# Shaping a minibinder for a FeoA-like protein

The target is a ferrous iron transporter FeoA-like domain-containing protein from Planctomycetota, possibly a single domain of it.

Target sequence: MVSSTKPLSHIKDGEKVKFVSVEAGRGLKNLLAAMGLVPNTEFSVVKNGGHGPMILAVKHSRLALGRVMATKIMVTKCLHSTLAKGA

The 94-residue starting minibinder: SKKERIKALKKILDLVKDIKKDLKKVSKSKDKEKKYELYDEIEKKTLDIADLIDDASDKMKKALKALLQGYNMKKAAEIVEKFSKKELKKVEKQ

The predicted pose of the binder on its target:
């Protein structure tokens, strides 16, 4: 759904998202793939303080992502219909 | 084209030179907010470099990744510079 797609920079602490696309050329897309970020990769935002790098949990690793890249990466939120159960 | 490749390589060299200057400022800074701004500038330049290279070698990709992750950044910048200078010489000879 197009209406649920938003920049990664807008995702808050603790939210889980899926990589949709990135506004970048082939070179940058290949670099992201080497870092484990390809379309349909699910990951969580560990920290987004609005200032300084975002911290992501991708598979079994933590990934620091700068603000510039975070505005270029488009994601969809993973459904949290049962979010209150885990909290 | 050859002309576009030379322009791209010269731009990469200018960007990495500026990244090296930013890294020196990071090492001398004790201000956390200043460091964040410098890392943002390094990121912008690194992303620009990545898009100027369509088919980066594994070593180049590792160096660009290191710059983005904040890991061995000085060495990574030197690798980007070395490989870009080598490629520029090669293209200019043709």
């Amino acid at each position: 759904m197009v209406s649920s797609t938003k920049p990664l920079s807008h995702i808050k602490d603790g939210e889980k998202v899926k990589f949709v696309s990135v506004e970048a050329g082939r070179g940058l897309k290949n670099l992201l793939a080497a870092m484990g970020l390809v379309p349909n990769t699910e990951f969580s935002v560990v920290k987004n303080g609005g200032h300084g790098p975002m911290i992501l949990a991708v598979k079994h690793s933590r990934l620091a992502l700068g603000r510039v890249m975070a505005t270029k990466i488009m994601v969809t939120k993973c459904l949290h219909s049962t979010l209150a159960k885990g909290a | 084209s050859k002309k576009e490749r030379i322009k791209a390589l010269k731009k990469i060299l200018d960007l990495v030179k500026d990244i090296k200057k930013d890294l020196k400022k990071v090492s001398k800074s004790k201000d956390k907010e200043k460091k964040y701004e410098l890392y943002d500038e390094i990121e912008k330049k690194t992303l620009d470099i990545a898009d100027l290279i369509d088919d980066a070698s594994d070593k180049m990709k590792k160096a660009l990744k290191a710059l983005l992750q904040g890991y061995n950044m000085k060495k990574a910048a030197e690798i980007v510079e070395k490989f870009s200078k080598k490629e520029l010489k090669k293209v200019e000879k043709q």

The target's site combines hydrophobic helix residues (L28, L31, M35, V68 and M69) with accessible backbone around G25 and from A64 to M69. The binder meets it mainly with helices 2 and 3.

All structures and outcomes here are computed rather than measured, and real binding may differ. Each variant is built on the running best, initially the starting design, and compared with it. Mutations are always in the binder.

## 1. R5K/D40E/L64R

Binder R5 has no steady contact, D40 grazes target R67 and V68, and L64 rests against target L31. Does R5K/D40E/L64R leave affinity intact?

Result: No, predicted affinity drops. E40 packs against target V68, but R64 only skims N30 and L31, and binder D51 loses a hydrogen bond. A charge beside the hydrophobic patch may contribute, though no mutation is isolated.

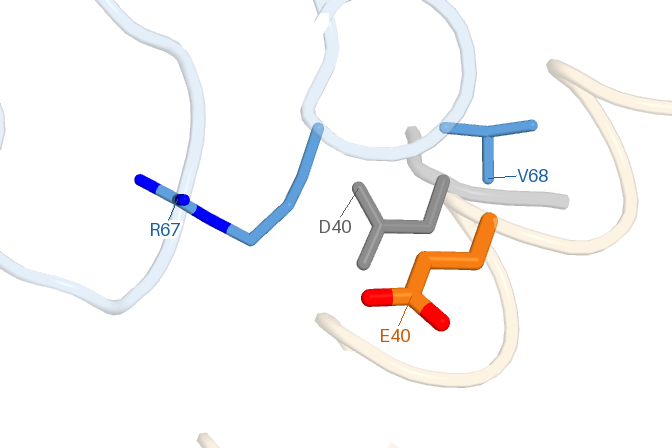
D40E beside target R67 and V68, with the old side chain gray, the new one orange and target residues blue. Dashes in these pictures mark polar contacts in a single prediction; the discussion ignores those that don't recur across predictions.

## 2. A50D

A50, on helix 2, sits against target L28. Is A50D enhancing, neutral or detrimental?

Result: Detrimental, in the prediction. D50 gains a hydrogen bond to the target's L28 backbone, which probably fails to repay the cost of partly burying a charge.

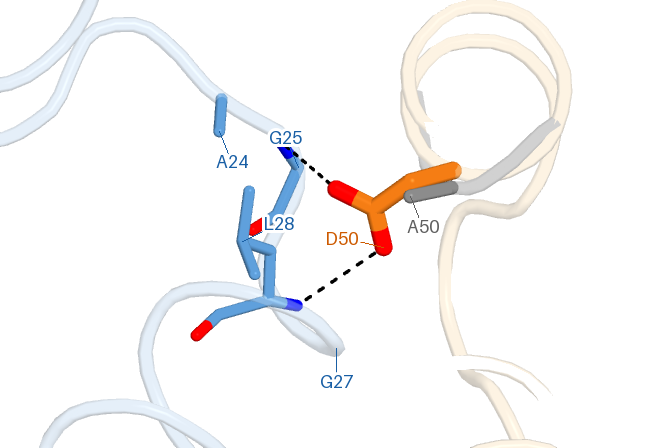
A50D near target G25, G27 and L28, with the old binder overlaid on the new pose.

## 3. E43T

E43, on helix 2, touches target G66 and V68 and hydrogen-bonds to the backbone of R67, V68 and M69. Does E43T hurt binding?

Result: Yes, predicted binding suffers badly. The binder can no longer be placed reliably, probably because short, neutral threonine cannot reproduce the carboxylate's hydrogen bonds.

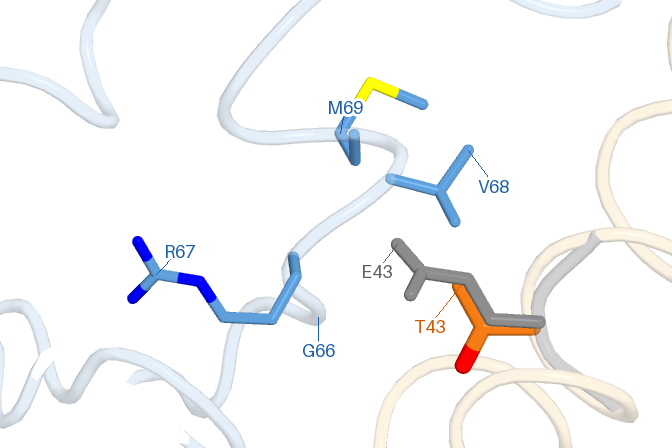
E43T overlaid on the earlier pose, beside target G66 through M69.

## 4. D51E/L64Y/Q69V

Binder D51 hydrogen-bonds to the target backbone at G25 and L28, as Q69 does at A64, while L64 contacts target L31. Would skipping D51E/L64Y/Q69V mean missing a better binder?

Result: No, it is predicted to bind about the same. E51 adds a bond to target G27, Y64 still meets L31, and binder D54 gains a salt bridge to target R26. V69 loses its hydrogen bond, so gains and losses may cancel.

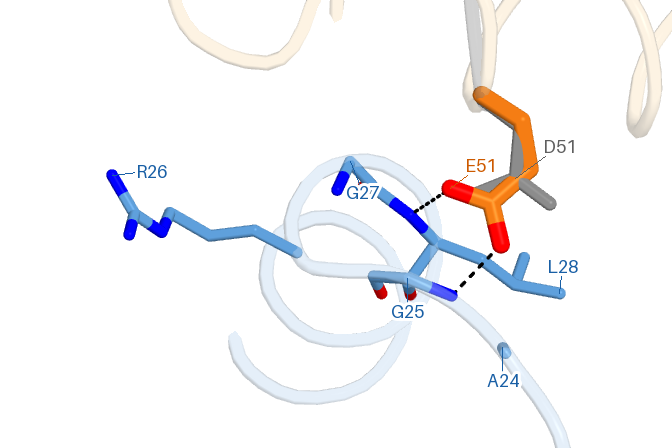
D51E beside target A24 through L28.

## 5. D51V

On helix 2, D51 holds the backbone of target G25 and L28. Is D51V tolerated without loss of affinity?

Result: No, computed affinity falls. Valine makes no lasting contact, and its inability to form side-chain hydrogen bonds is the likely cause.

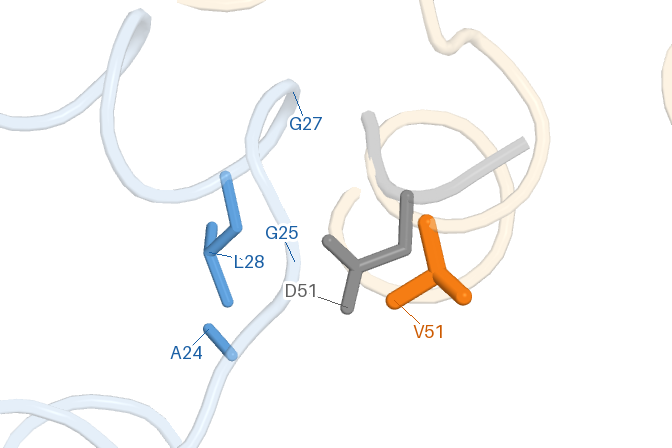
D51V near target A24, G25, G27 and L28.

## 6. D54W

D54, in a binder loop, only brushes target R26, G27 and N30. Does D54W leave affinity intact?

Result: Yes, predicted affinity holds. Binder D40 and D51 gain some packing, but tryptophan merely grazes target R26 and N30, suggesting that its ring finds little to bury here.

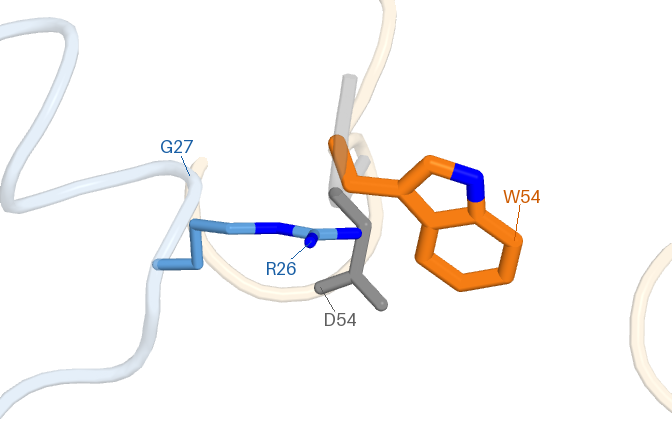
D54W beside target R26 and G27.

## 7. E43M

Binder E43 grips the target backbone from R67 to M69. How should E43M be classed: enhancing, neutral or detrimental?

Result: Strongly detrimental to predicted binding, with no trustworthy pose. Methionine has similar reach to glutamate, so length without the carboxylate appears insufficient.

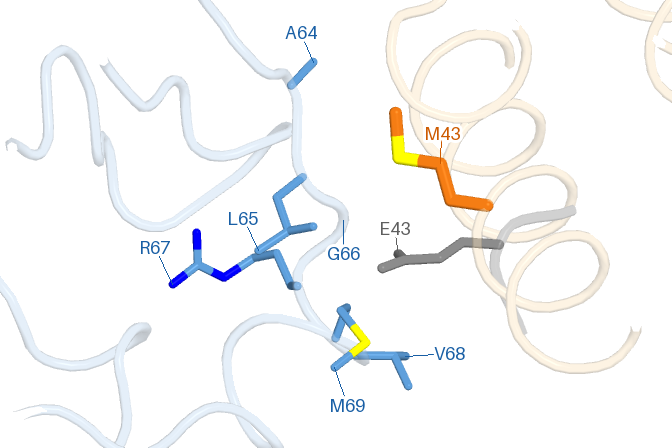
E43M beside target A64 through M69.

## 8. E43V

Besides its hydrogen bonds, binder E43 packs against target G66 and V68. Does E43V hurt binding?

Result: Yes, modelled binding is far worse, and the binder's placement is uncertain. A hydrophobic side chain presumably leaves the target's backbone amides without a partner.

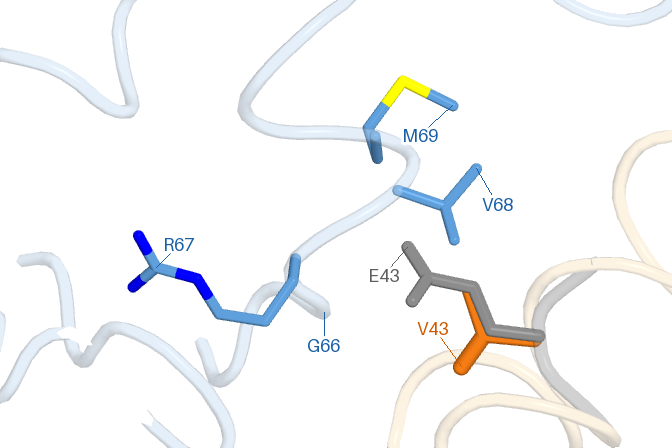
E43V overlaid on the earlier pose, near target G66 through M69.

## 9. L68I

L68, on helix 3, leans on target L31. Would dropping L68I mean missing a better binder?

Result: No, expected binding is about the same. Isoleucine keeps that contact, and binder Q69 picks up target M35. Either aliphatic shape seems to fit.

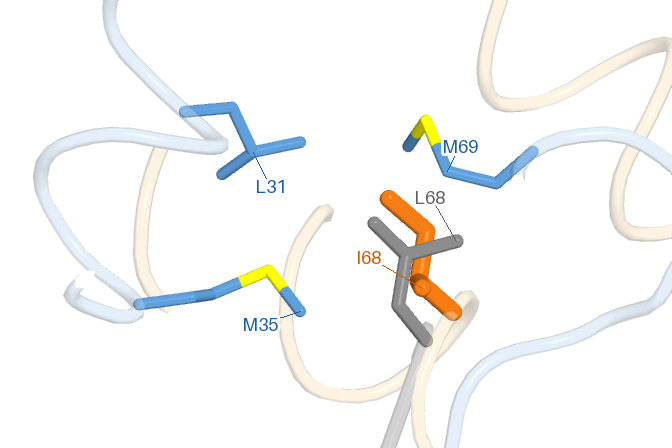
L68I among target L31, M35 and M69.

## 10. L47I

L47, on helix 2, nestles among target L28, V68, M69 and K72. Is L47I tolerated without loss of affinity?

Result: Yes, and predicted affinity even improves. Isoleucine touches the same residues, while binder D40 now packs against target V68. Branching nearer the backbone may fit this hydrophobic surface better. L47I joins the running best.

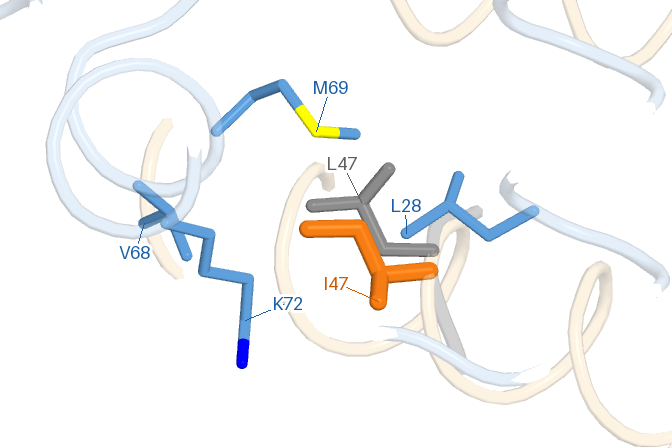
L47I among target L28, V68, M69 and K72.

## 11. L68Y

Binder L68 now contacts target L31 and M69. Does L68Y leave affinity intact?

Result: No, modelled affinity drops. Tyrosine also reaches target M35 and L65 and bonds to the G66 backbone, but binder L64 loses target L31, and binder Q69 loses target L63. The larger ring may displace its neighbors.

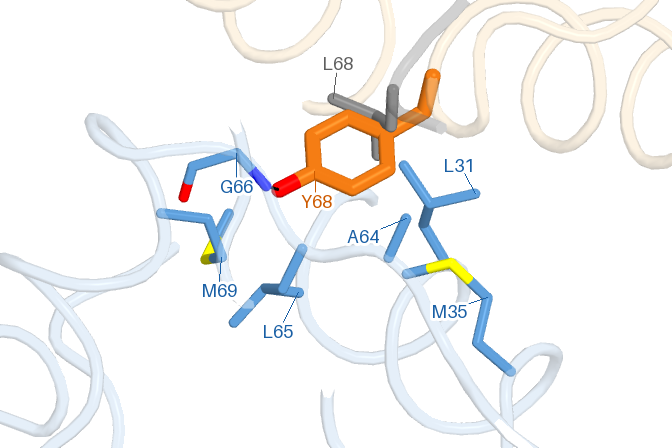
L68Y near target L31, M35, L65, G66 and M69.

## 12. E43D

Binder E43 still bonds to the backbone of target R67, V68 and M69. Is E43D enhancing, neutral or detrimental?

Result: Enhancing, as computed. Aspartate keeps those bonds, and binder L68 gains a backbone-to-backbone hydrogen bond with target G66, although binder K44 and L68 lose some packing. The shorter acid may draw the chains closer. E43D is carried forward.

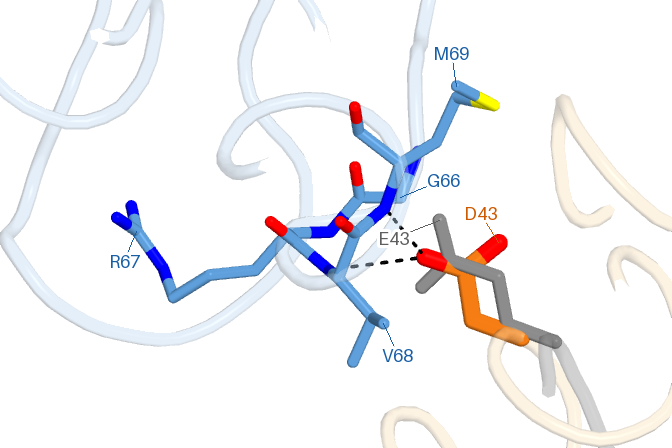
E43D beside target G66 through M69.

## 13. Y36R/I47L/A50V

Along helix 2, Y36 lies against target H51 and G52, I47 against V68, M69 and K72, and A50 against L28. Does Y36R/I47L/A50V hurt binding?

Result: Yes, predicted binding falls sharply. L47 and V50 both pack against the target, but R36 sits close to positively charged target R67, and binder D43 and D51 lose hydrogen bonds. Repulsion, crowding and the reversal of L47I could all contribute.

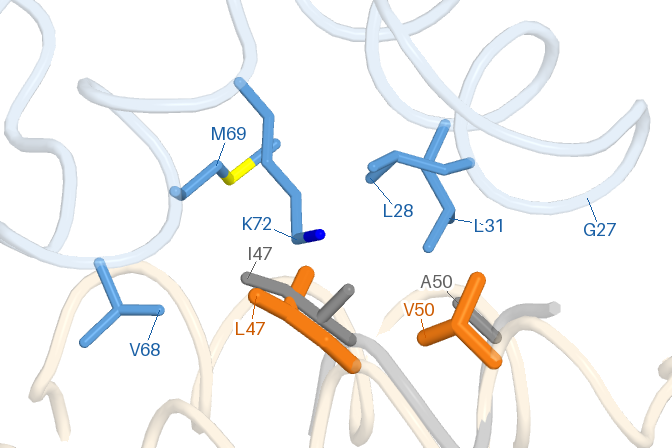
I47L and A50V near target L28, L31, V68, M69 and K72.

## 14. I53V

I53, in a binder loop, scarcely reaches target G27. Would leaving out I53V mean missing a better binder?

Result: No, predicted binding hardly moves. Valine makes the same marginal contact, so the lost carbon probably does little at the interface.

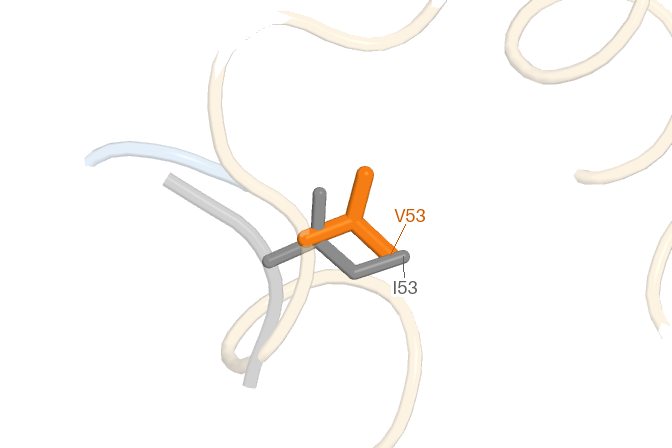
I53V, with no target residue near enough to draw.

## 15. I6V/K65I/G70N

Binder I6 (helix 1) and G70 (a loop) have no steady target contact, while K65 (helix 3) touches target M35. Is I6V/K65I/G70N tolerated without loss of affinity?

Result: Yes, and computed affinity rises. I65 spans target L31 and M35, and N70 reaches target P53, although binder D43 loses its bond to M69. Broader packing plausibly explains the gain, but no single mutation can be credited. All three enter the running best.

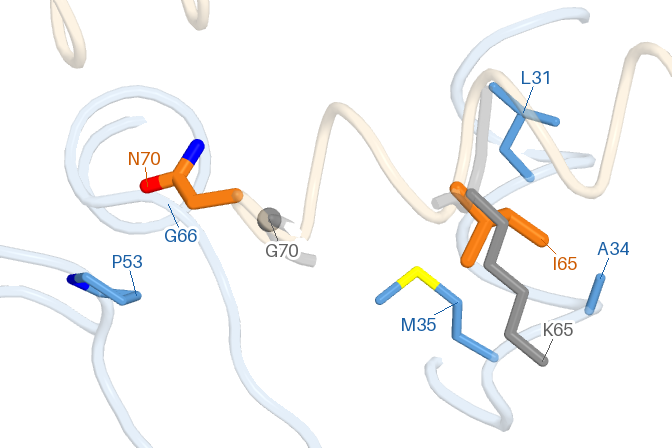
K65I and G70N near target L31, M35 and P53.

## 16. K61R

K61, on helix 3, lies against target L31. Does K61R leave affinity intact?

Result: Yes, expected affinity is essentially unchanged. Arginine keeps the contact, probably through a hydrocarbon stem much like lysine's. The running best retains K61.

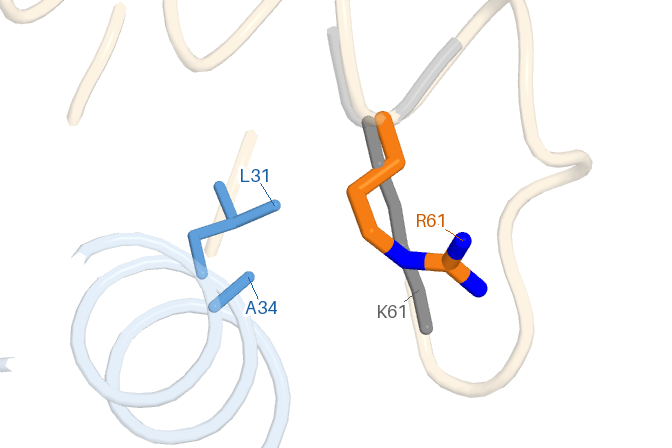
K61R beside target L31 and A34.

## 17. Y36M/D40S/L68Y

Binder Y36 contacts target H51 and G52, and D40 meets target V68. Binder L68 covers target L28, L31 and M69 and shares a backbone hydrogen bond with G66. Is Y36M/D40S/L68Y enhancing, neutral or detrimental?

Result: Severely detrimental, in the prediction. M36 only grazes target P53, S40 has no steady partner, and Y68 loses target L28 and the G66 bond. Binder D43 also loses its bond to target R67. L68Y fares poorly alone in variant 11, and the other mutations may compound the damage.

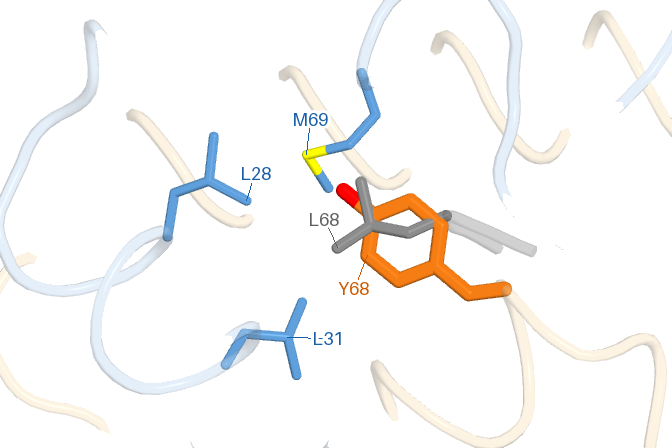
L68Y among target L28, L31 and M69.

## What this target wants

The overall best carries I6V/E43D/L47I/K65I/G70N. It is predicted to be far better than the start, with a confidently modelled interface.

Final sequence: SKKERVKALKKILDLVKDIKKDLKKVSKSKDKEKKYELYDEIDKKTIDIADLIDDASDKMKKALIALLQNYNMKKAAEIVEKFSKKELKKVEKQ

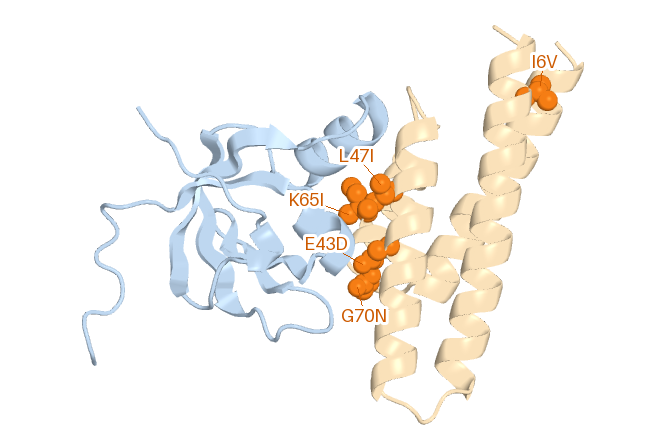
The final complex, with the target pale blue, the binder pale orange and side chains changed from the start as orange spheres.

Above all, the predictions favor a carboxylate at binder position 43, facing the target backbone at R67 and V68. Aspartate does best, while threonine, methionine and valine do far worse than glutamate. An acid at binder position 51 suits the backbone near target G25.

For the target's hydrophobic patch, they favor aliphatic binder side chains: isoleucine at 47, alanine at 50, and leucine or isoleucine at 68. Binder I65 and N70 extend the interface, though their benefit is seen only in combination.

The predictions discourage aspartate at 50, valine at 51 and tyrosine at 68. More tentatively, they argue for keeping binder Y36 against target H51 and G52, and for avoiding arginine at binder positions 36 and 64.